Scientist: The target is a PRC-barrel domain-containing protein from Methanosarcinales.

Target sequence: MAKVFAKNLSNKQVMATDGTELGVLNNIVMDGKTGELEDLIVKPDIGLDTSKYQKDGQYIIVPFESVSAIKDYIVVDKTMAKGLPFDRD

Starting antibody Fv, numbered sequentially along each chain: VH: EVQLVESGGGLVQPGRSLTLSCGASGFTSDYYSDHWVRQAPGKGLEWVSGIIDWLGLTGYADSVKGRFIISRDNAKNSLYLHMRSLTAEDTALYYCAKGLSTRHRIAFYFDYWGQGTLVTVSS VL: QSVLTQPPSVSAAPGQKVAISCSGSTSIIEGGYVSWYQQFPGTAPKLLLYDDDKRPSGIPDRFSGSKSGTSATLGITGLQTGDEAVYFCSTWDASRFAILFGGGTKLTVL

A model of the two together, with the target as the first chain:
Amino acid sequence: MAKVFAKNLSNKQVMATDGTELGVLNNIVMDGKTGELEDLIVKPDIGLDTSKYQKDGQYIIVPFESVSAIKDYIVVDKTMAKGLPFDRD
Amino acid sequence: EVQLVESGGGLVQPGRSLTLSCGASGFTSDYYSDHWVRQAPGKGLEWVSGIIDWLGLTGYADSVKGRFIISRDNAKNSLYLHMRSLTAEDTALYYCAKGLSTRHRIAFYFDYWGQGTLVTVSS
Amino acid sequence: QSVLTQPPSVSAAPGQKVAISCSGSTSIIEGGYVSWYQQFPGTAPKLLLYDDDKRPSGIPDRFSGSKSGTSATLGITGLQTGDEAVYFCSTWDASRFAILFGGGTKLTVL
Repeated sequence: MAKVFAKNLSNKQVMATDGTELGVLNNIVMDGKTGELEDLIVKPDIGLDTSKYQKDGQYIIVPFESVSAIKDYIVVDKTMAKGLPFDRD
Repeated sequence: EVQLVESGGGLVQPGRSLTLSCGASGFTSDYYSDHWVRQAPGKGLEWVSGIIDWLGLTGYADSVKGRFIISRDNAKNSLYLHMRSLTAEDTALYYCAKGLSTRHRIAFYFDYWGQGTLVTVSS
Repeated sequence: QSVLTQPPSVSAAPGQKVAISCSGSTSIIEGGYVSWYQQFPGTAPKLLLYDDDKRPSGIPDRFSGSKSGTSATLGITGLQTGDEAVYFCSTWDASRFAILFGGGTKLTVL
């Protein structure tokens, strides 16, 4: 089992380092064997431009490598959070 | 020096509630997983519940789902287990335990254990 | 009964070696990492091995882990009377979203 979705998750908020609110954490993808954290599955805020993110239906997929801090919010680096190469800034 | 100290155990009647506490000191990482593991007298270990507070992630064994609630108070560096609708099958020594994770990997093993607090559920 | 099955007891003489088995489904044995704990009477468990075969600092290399198919094995060589304890295997079960323990194996050194 390569990937596992978390089941008992409280709705944590996700924002970028520039203060942009991405949305609410819906799920976490992890390696079911190792516990390695791979992705955040985020329900995007209605006003967020999602065109530069990887998508899964109505959700965006944010690489866990983009996480810069975990406090009251999960804070991500905006460039690393995007999956498309031409919008790295 | 790291230390985990459980408290709140005692004798309770079936159907009643009880809250266990675990105070932690000396731990310096932000990335622990926190757990309750119980051991009935003369029996083996049973994982009860876990919380990865920095991700907002909780888990429960099937035997306690809907009856037990795990929580943390980060200001007090304390872990809690709120137990409701207790039965004789909940009689056990309750350990709190910590696993050292990283921001990139959840550890599902327990590096640190307390000495346990005894809960006896009996008429 | 535990999802992870261990023999209730094993015994061997000082200086000998033993193997303690932990059996389960392929999904929890091969699909997860196995950990092992040592528990002396009246004390809390102590982490002995993690990630199948890794030793925390302070655990001697006469304790080893391996697995094959539906079984994991804790090996102890050069047995000492101080190794007399109960040994538990443990895994993460992603399908149950739960941590599992075996029933424990009492090691007697005589």

Colleague: All the structures and binding effects here are computed, and none is measured.

Scientist: If the binder carries heavy L55E/R103K, does its binding get stronger?

Colleague: No, it is predicted to weaken sharply, and no reliable pose emerges. Heavy L55 in CDR-H2 normally rests against target I28, L37 and F64, a greasy patch that probably resists a charged glutamate. Heavy R103 in CDR-H3 lies along target V67, S68 and I70 and hydrogen-bonds to the S68 backbone, which lysine may not reproduce. Either substitution could be responsible.

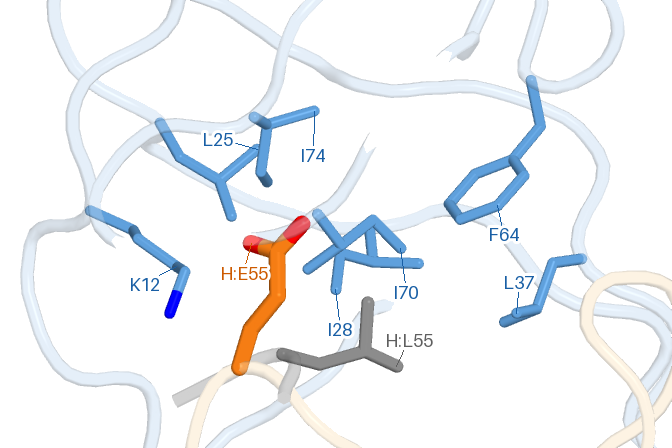
Heavy L55E laid onto the earlier design's pose near target I28, L37 and F64, with the old side chain gray, the new one orange and target residues blue. Here and below, any dashes link polar atoms that lie close in one sampled model; the discussion ignores those that don't recur across predictions.

Scientist: Is the heavy Y31R/T58N mutant a weaker or stronger partner?

Colleague: Far weaker, the prediction suggests, with no dependable pose. Heavy Y31 in CDR-H1 only grazes target I70, whereas heavy T58 makes backbone hydrogen bonds with target N8. Asparagine might hold that backbone less well than a branched threonine, but the two effects can't be separated.

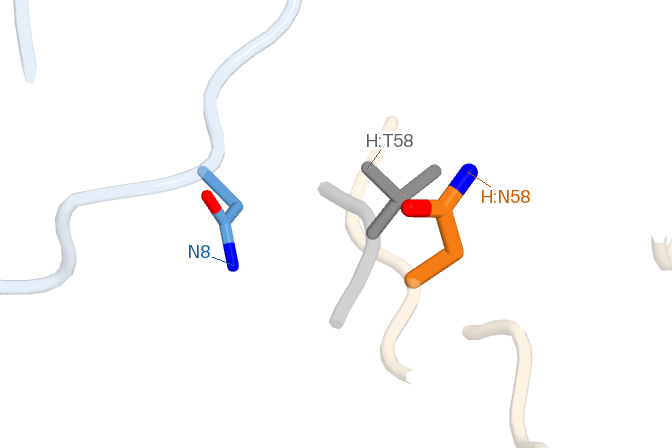
Heavy T58N beside target N8.

Scientist: Is binding worse or better with heavy W54M?

Colleague: Worse, as modelled. The CDR-H2 tryptophan touches target L37 and I70, and methionine keeps only I70. Elsewhere, heavy R103 gains a hydrogen bond to the target V67 backbone and heavy F108 meets target G35, yet the starting design stays ahead. The lost contact may not be the whole explanation.

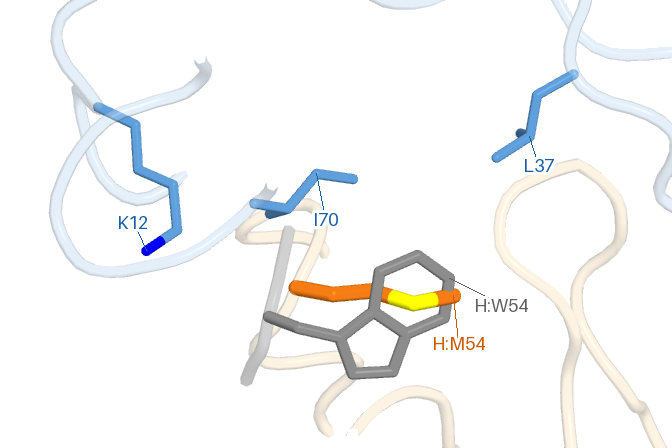
Heavy W54M with target K12, L37 and I70.

Scientist: Does heavy I106F bind less well than the best design so far?

Colleague: Yes, far less well by prediction, and it finds no convincing pose. Heavy I106 in CDR-H3 nestles against target M30 and L37 while its backbone hydrogen-bonds to that of target G35. The site seems particular about shape, and a phenyl ring may not fit.

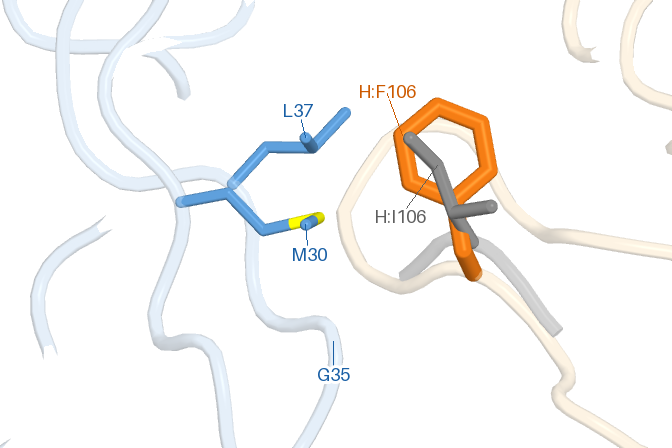
Heavy I106F with target M30, G35 and L37.

Scientist: Would light Y33W strengthen binding?

Colleague: No, it is expected to weaken it. The CDR-L1 tyrosine lies against target K33 and T34, but tryptophan touches only T34. A single ring may sit better along this target loop than a fused pair.

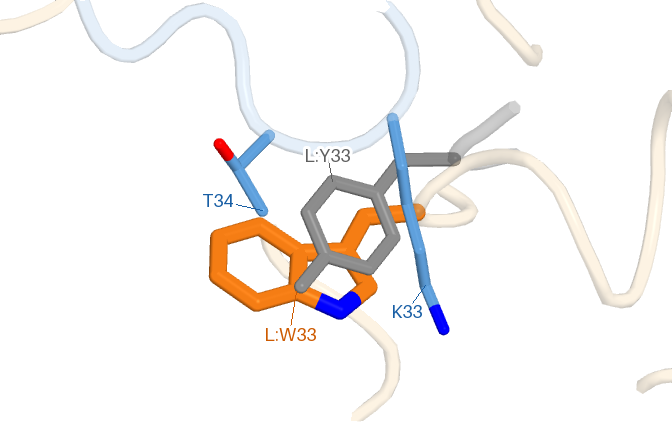
Light Y33W beside target K33 and T34.

Scientist: Does heavy L57N/T58D make a weaker or stronger partner?

Colleague: A much weaker one, it appears, with no trustworthy predicted pose. Heavy L57 covers target A6 and L9, next to the backbone bonds between heavy T58 and target N8. Polar replacements plausibly strip away that nonpolar cover and unsettle the pairing, though neither is tested alone.

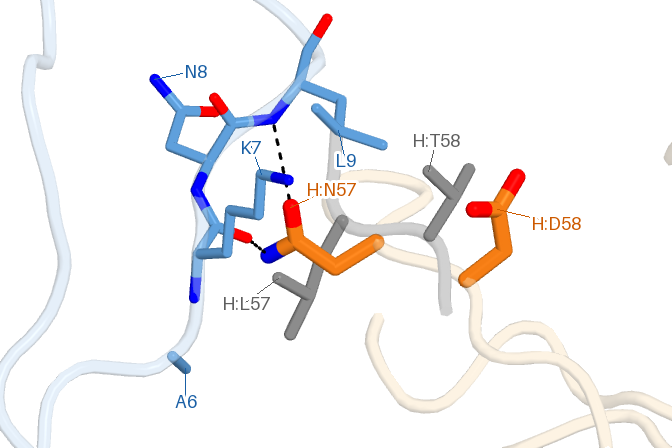
Heavy L57N/T58D with target A6, K7, N8 and L9.

Scientist: Is binding worse or better with heavy W54Y/light G31L?

Colleague: It is computed to be worse. Tyrosine holds target I70 but gives up L37. Light G31 skims target G32 and K33, and leucine there skims only K33. Neighboring light E30 loses its backbone hydrogen bond to target K33, although heavy H104 gains contact with target F64. The cost could come from either chain.

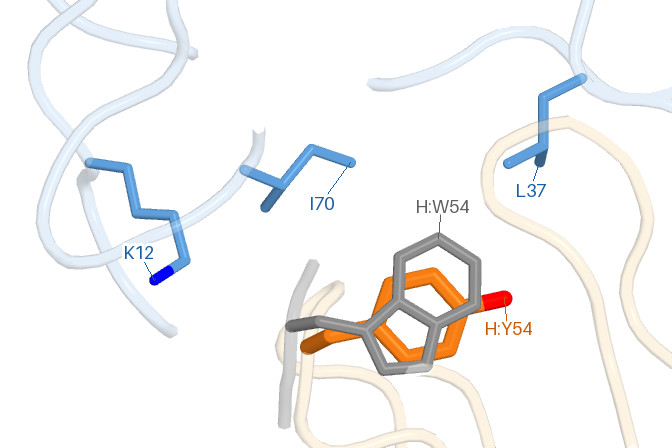
Heavy W54Y with target K12, L37 and I70.

Scientist: Does heavy G56L/light E30D bind less well than the best design so far?

Colleague: No, about as well in the model, so neither is kept. Leucine trades the glycine's backbone hydrogen bond with target S10 for packing against target S10 and K12, and aspartate preserves the bond to target K33. Heavy H104 reaches target F64, but heavy W54 leaves target L37, and heavy I106 and light F97 leave target M30. Gains and losses may cancel.

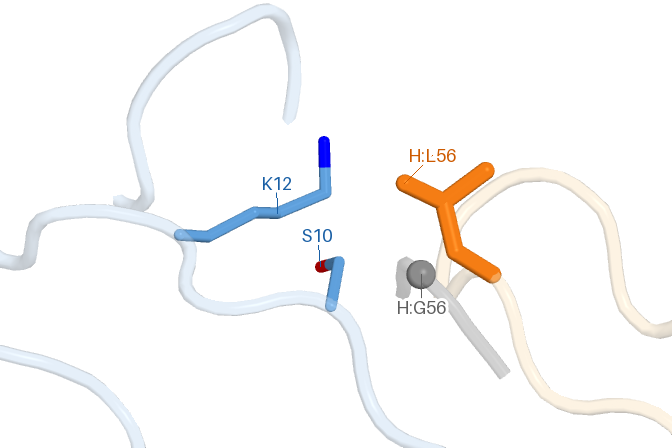
Heavy G56L beside target S10 and K12.

Scientist: If the binder carries heavy W54D/light G32A, does it bind more strongly?

Colleague: No, predicted binding stays about the same, and the starting design stands. Aspartate loses target L37, keeps I70 and adds a backbone hydrogen bond to target K12. Light position 32 just brushes target K33 either way. Heavy L55 picks up target I70 and heavy F108 picks up target G35, perhaps compensating. So a large ring at heavy 54 seems dispensable, at least in this pairing.

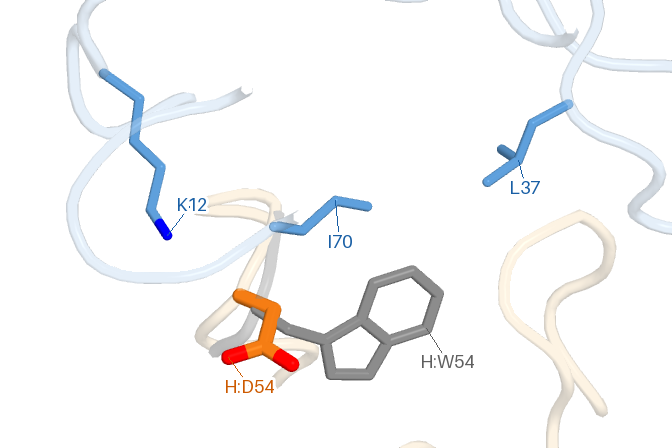
Heavy W54D with target K12, L37 and I70.

Scientist: Is heavy I52T/H104R a weaker or stronger partner?

Colleague: Stronger, according to the prediction, and it becomes the best design so far. Heavy 52 has no lasting target contact before or after. Arginine in CDR-H3 keeps the histidine's backbone bond with target L37 and extends onto target F64 and E65. A long, positively charged side chain plausibly suits an aromatic ring beside an acid, though the threonine may contribute indirectly.

Around them, heavy R103 bonds to the target V67 backbone, heavy F108 meets target G35 and light W92 meets target M30. Heavy W54 and L55 both release target L37, and heavy L55 also leaves target F64.

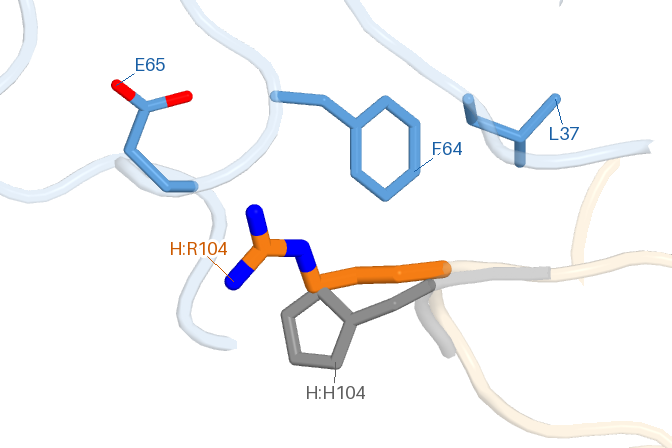
Heavy H104R with target L37, F64 and E65.

Scientist: On top of that, is binding worse or better with heavy L57I?

Colleague: Better, as computed, so it is carried forward too. Leucine here touches target A6, N8 and L9, while isoleucine touches only A6. However, heavy L55 gains a backbone bond with target S10 and regains F64, and heavy I106 packs against target M30 as light W92 leaves it. Branching close to the backbone may set CDR-H2 in a shape that helps its neighbors.

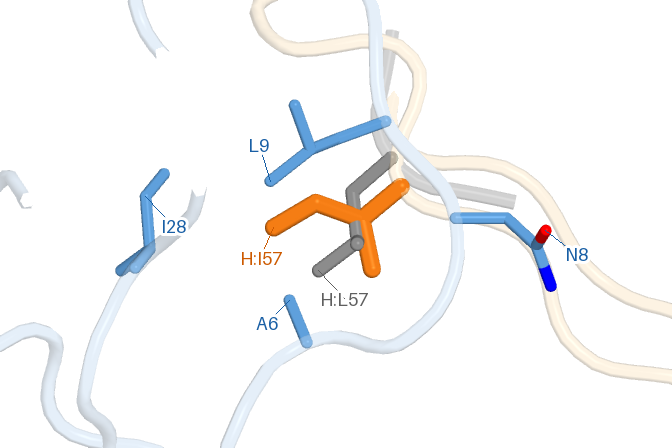
Heavy L57I with target A6, N8 and L9.

Scientist: Does heavy D30Y/R104F bind less well than the best design so far?

Colleague: Yes, it is predicted to bind less well. Heavy D30 in CDR-H1 forms a salt bridge with target K71, whereas tyrosine finds no stable contact. Phenylalanine retains the backbone bond with target L37 and the packing on F64, but loses E65. Heavy R105 gains contact with target G35. Both substitutions remove a charge facing an opposite one, so either may matter.

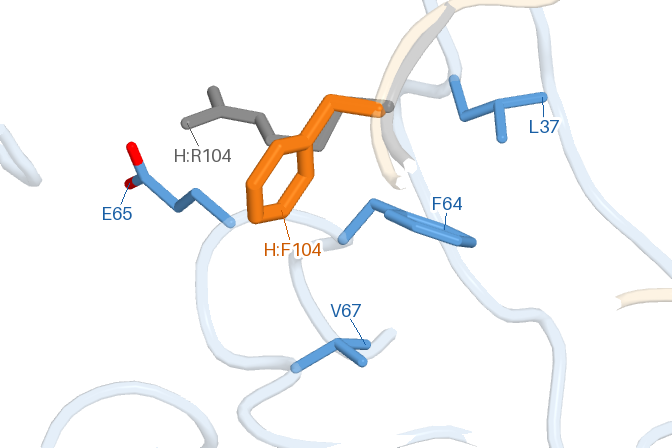
Heavy R104F with target L37, F64 and E65.

Scientist: Would heavy I106L make binding stronger?

Colleague: No, modelled binding falls steeply. Leucine still touches target L37, but loses M30 and the backbone bond with G35. The salt bridge from heavy D30 to target K71 also goes, as does heavy R103's packing against target S68. Leucine is the same size as isoleucine, so with the phenylalanine result this suggests that the branching matters, and hydrophobicity alone is not enough.

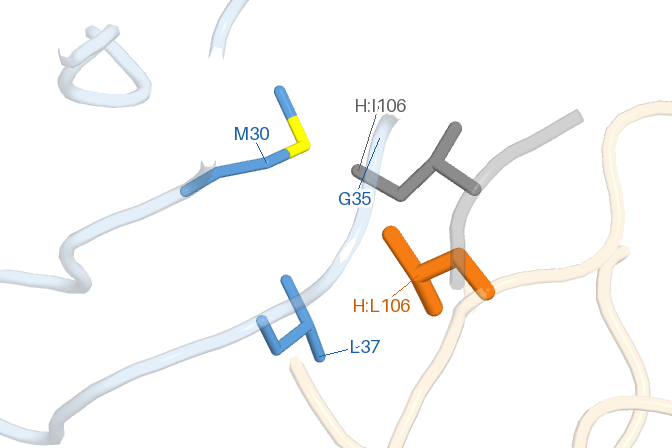
Heavy I106L with target M30, G35 and L37.

Scientist: Is the heavy G56F mutant a weaker or stronger partner?

Colleague: Apparently neither, going by the prediction, so glycine stays. In this design it makes only glancing contact with target N8, L9 and S10, and phenylalanine settles against S10. As with leucine earlier, there seems to be room for bulk but little reward.

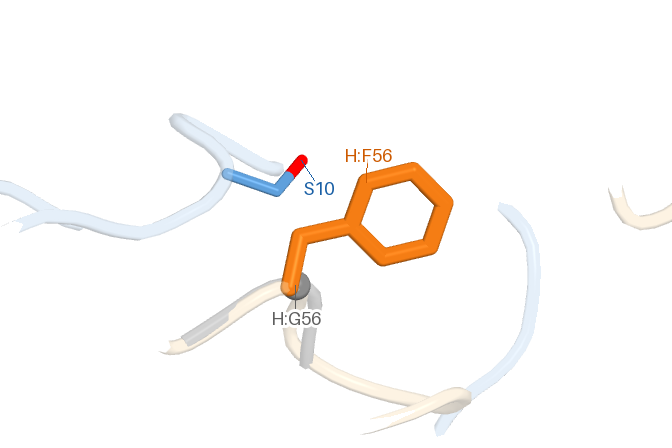
Heavy G56F beside target S10.

Scientist: Is binding worse or better with heavy R103Y/light Y33F?

Colleague: Much worse, the model indicates. Arginine hydrogen-bonds to the backbone of target V67 and S68 and lies along those residues and I70. Tyrosine gives all that up and touches target F64 instead. Heavy T58 adds a hydrogen bond to target N8, but heavy D30 loses target K71 and heavy L55 loses target F64. Light F33 keeps the tyrosine's contacts with target K33 and T34, so the heavy substitution is the likelier cause, though it isn't isolated.

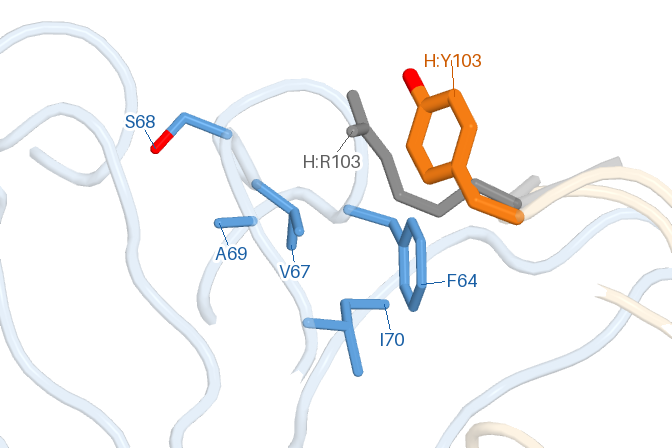
Heavy R103Y with target F64, V67, S68 and I70.

Scientist: Which design is best overall?

Colleague: The one with heavy I52T/L57I/H104R. It is predicted to bind far better than the start, and its interface is modelled with confidence.

Final sequence: VH: EVQLVESGGGLVQPGRSLTLSCGASGFTSDYYSDHWVRQAPGKGLEWVSGITDWLGITGYADSVKGRFIISRDNAKNSLYLHMRSLTAEDTALYYCAKGLSTRRRIAFYFDYWGQGTLVTVSS VL: QSVLTQPPSVSAAPGQKVAISCSGSTSIIEGGYVSWYQQFPGTAPKLLLYDDDKRPSGIPDRFSGSKSGTSATLGITGLQTGDEAVYFCSTWDASRFAILFGGGTKLTVL

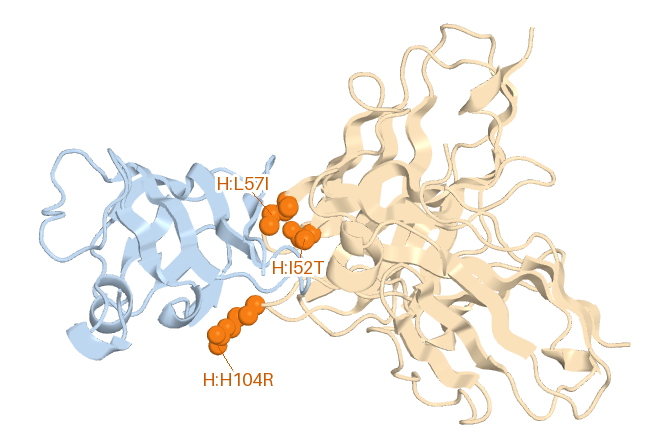
The final complex, with the target pale blue, the binder pale orange and the side chains that differ from the start as orange spheres.

Scientist: So what does this target want from a binder?

Colleague: The predictions favor nonpolar packing framed by backbone hydrogen bonds. In CDR-H3, that means isoleucine at heavy 106 against target M30 and L37, and arginine at heavy 103 along target V67 and S68. Arginine at heavy 104, reaching target F64 and E65, is favored together with threonine at heavy 52.

In CDR-H2, they favor leucine at heavy 55 against target I28, F64 and I70, isoleucine at heavy 57 over target A6, and threonine at heavy 58 pairing with target N8. At the edges, they support keeping heavy D30 opposite target K71 and tyrosine at light 33 against target K33 and T34.

They argue against leucine or phenylalanine at heavy 106, methionine at heavy 54 and tryptophan at light 33. On evidence from paired substitutions only, they also discourage polar residues at heavy 55 and 57 and replacing heavy T58 or R103. Added bulk at heavy 56 brings no predicted gain.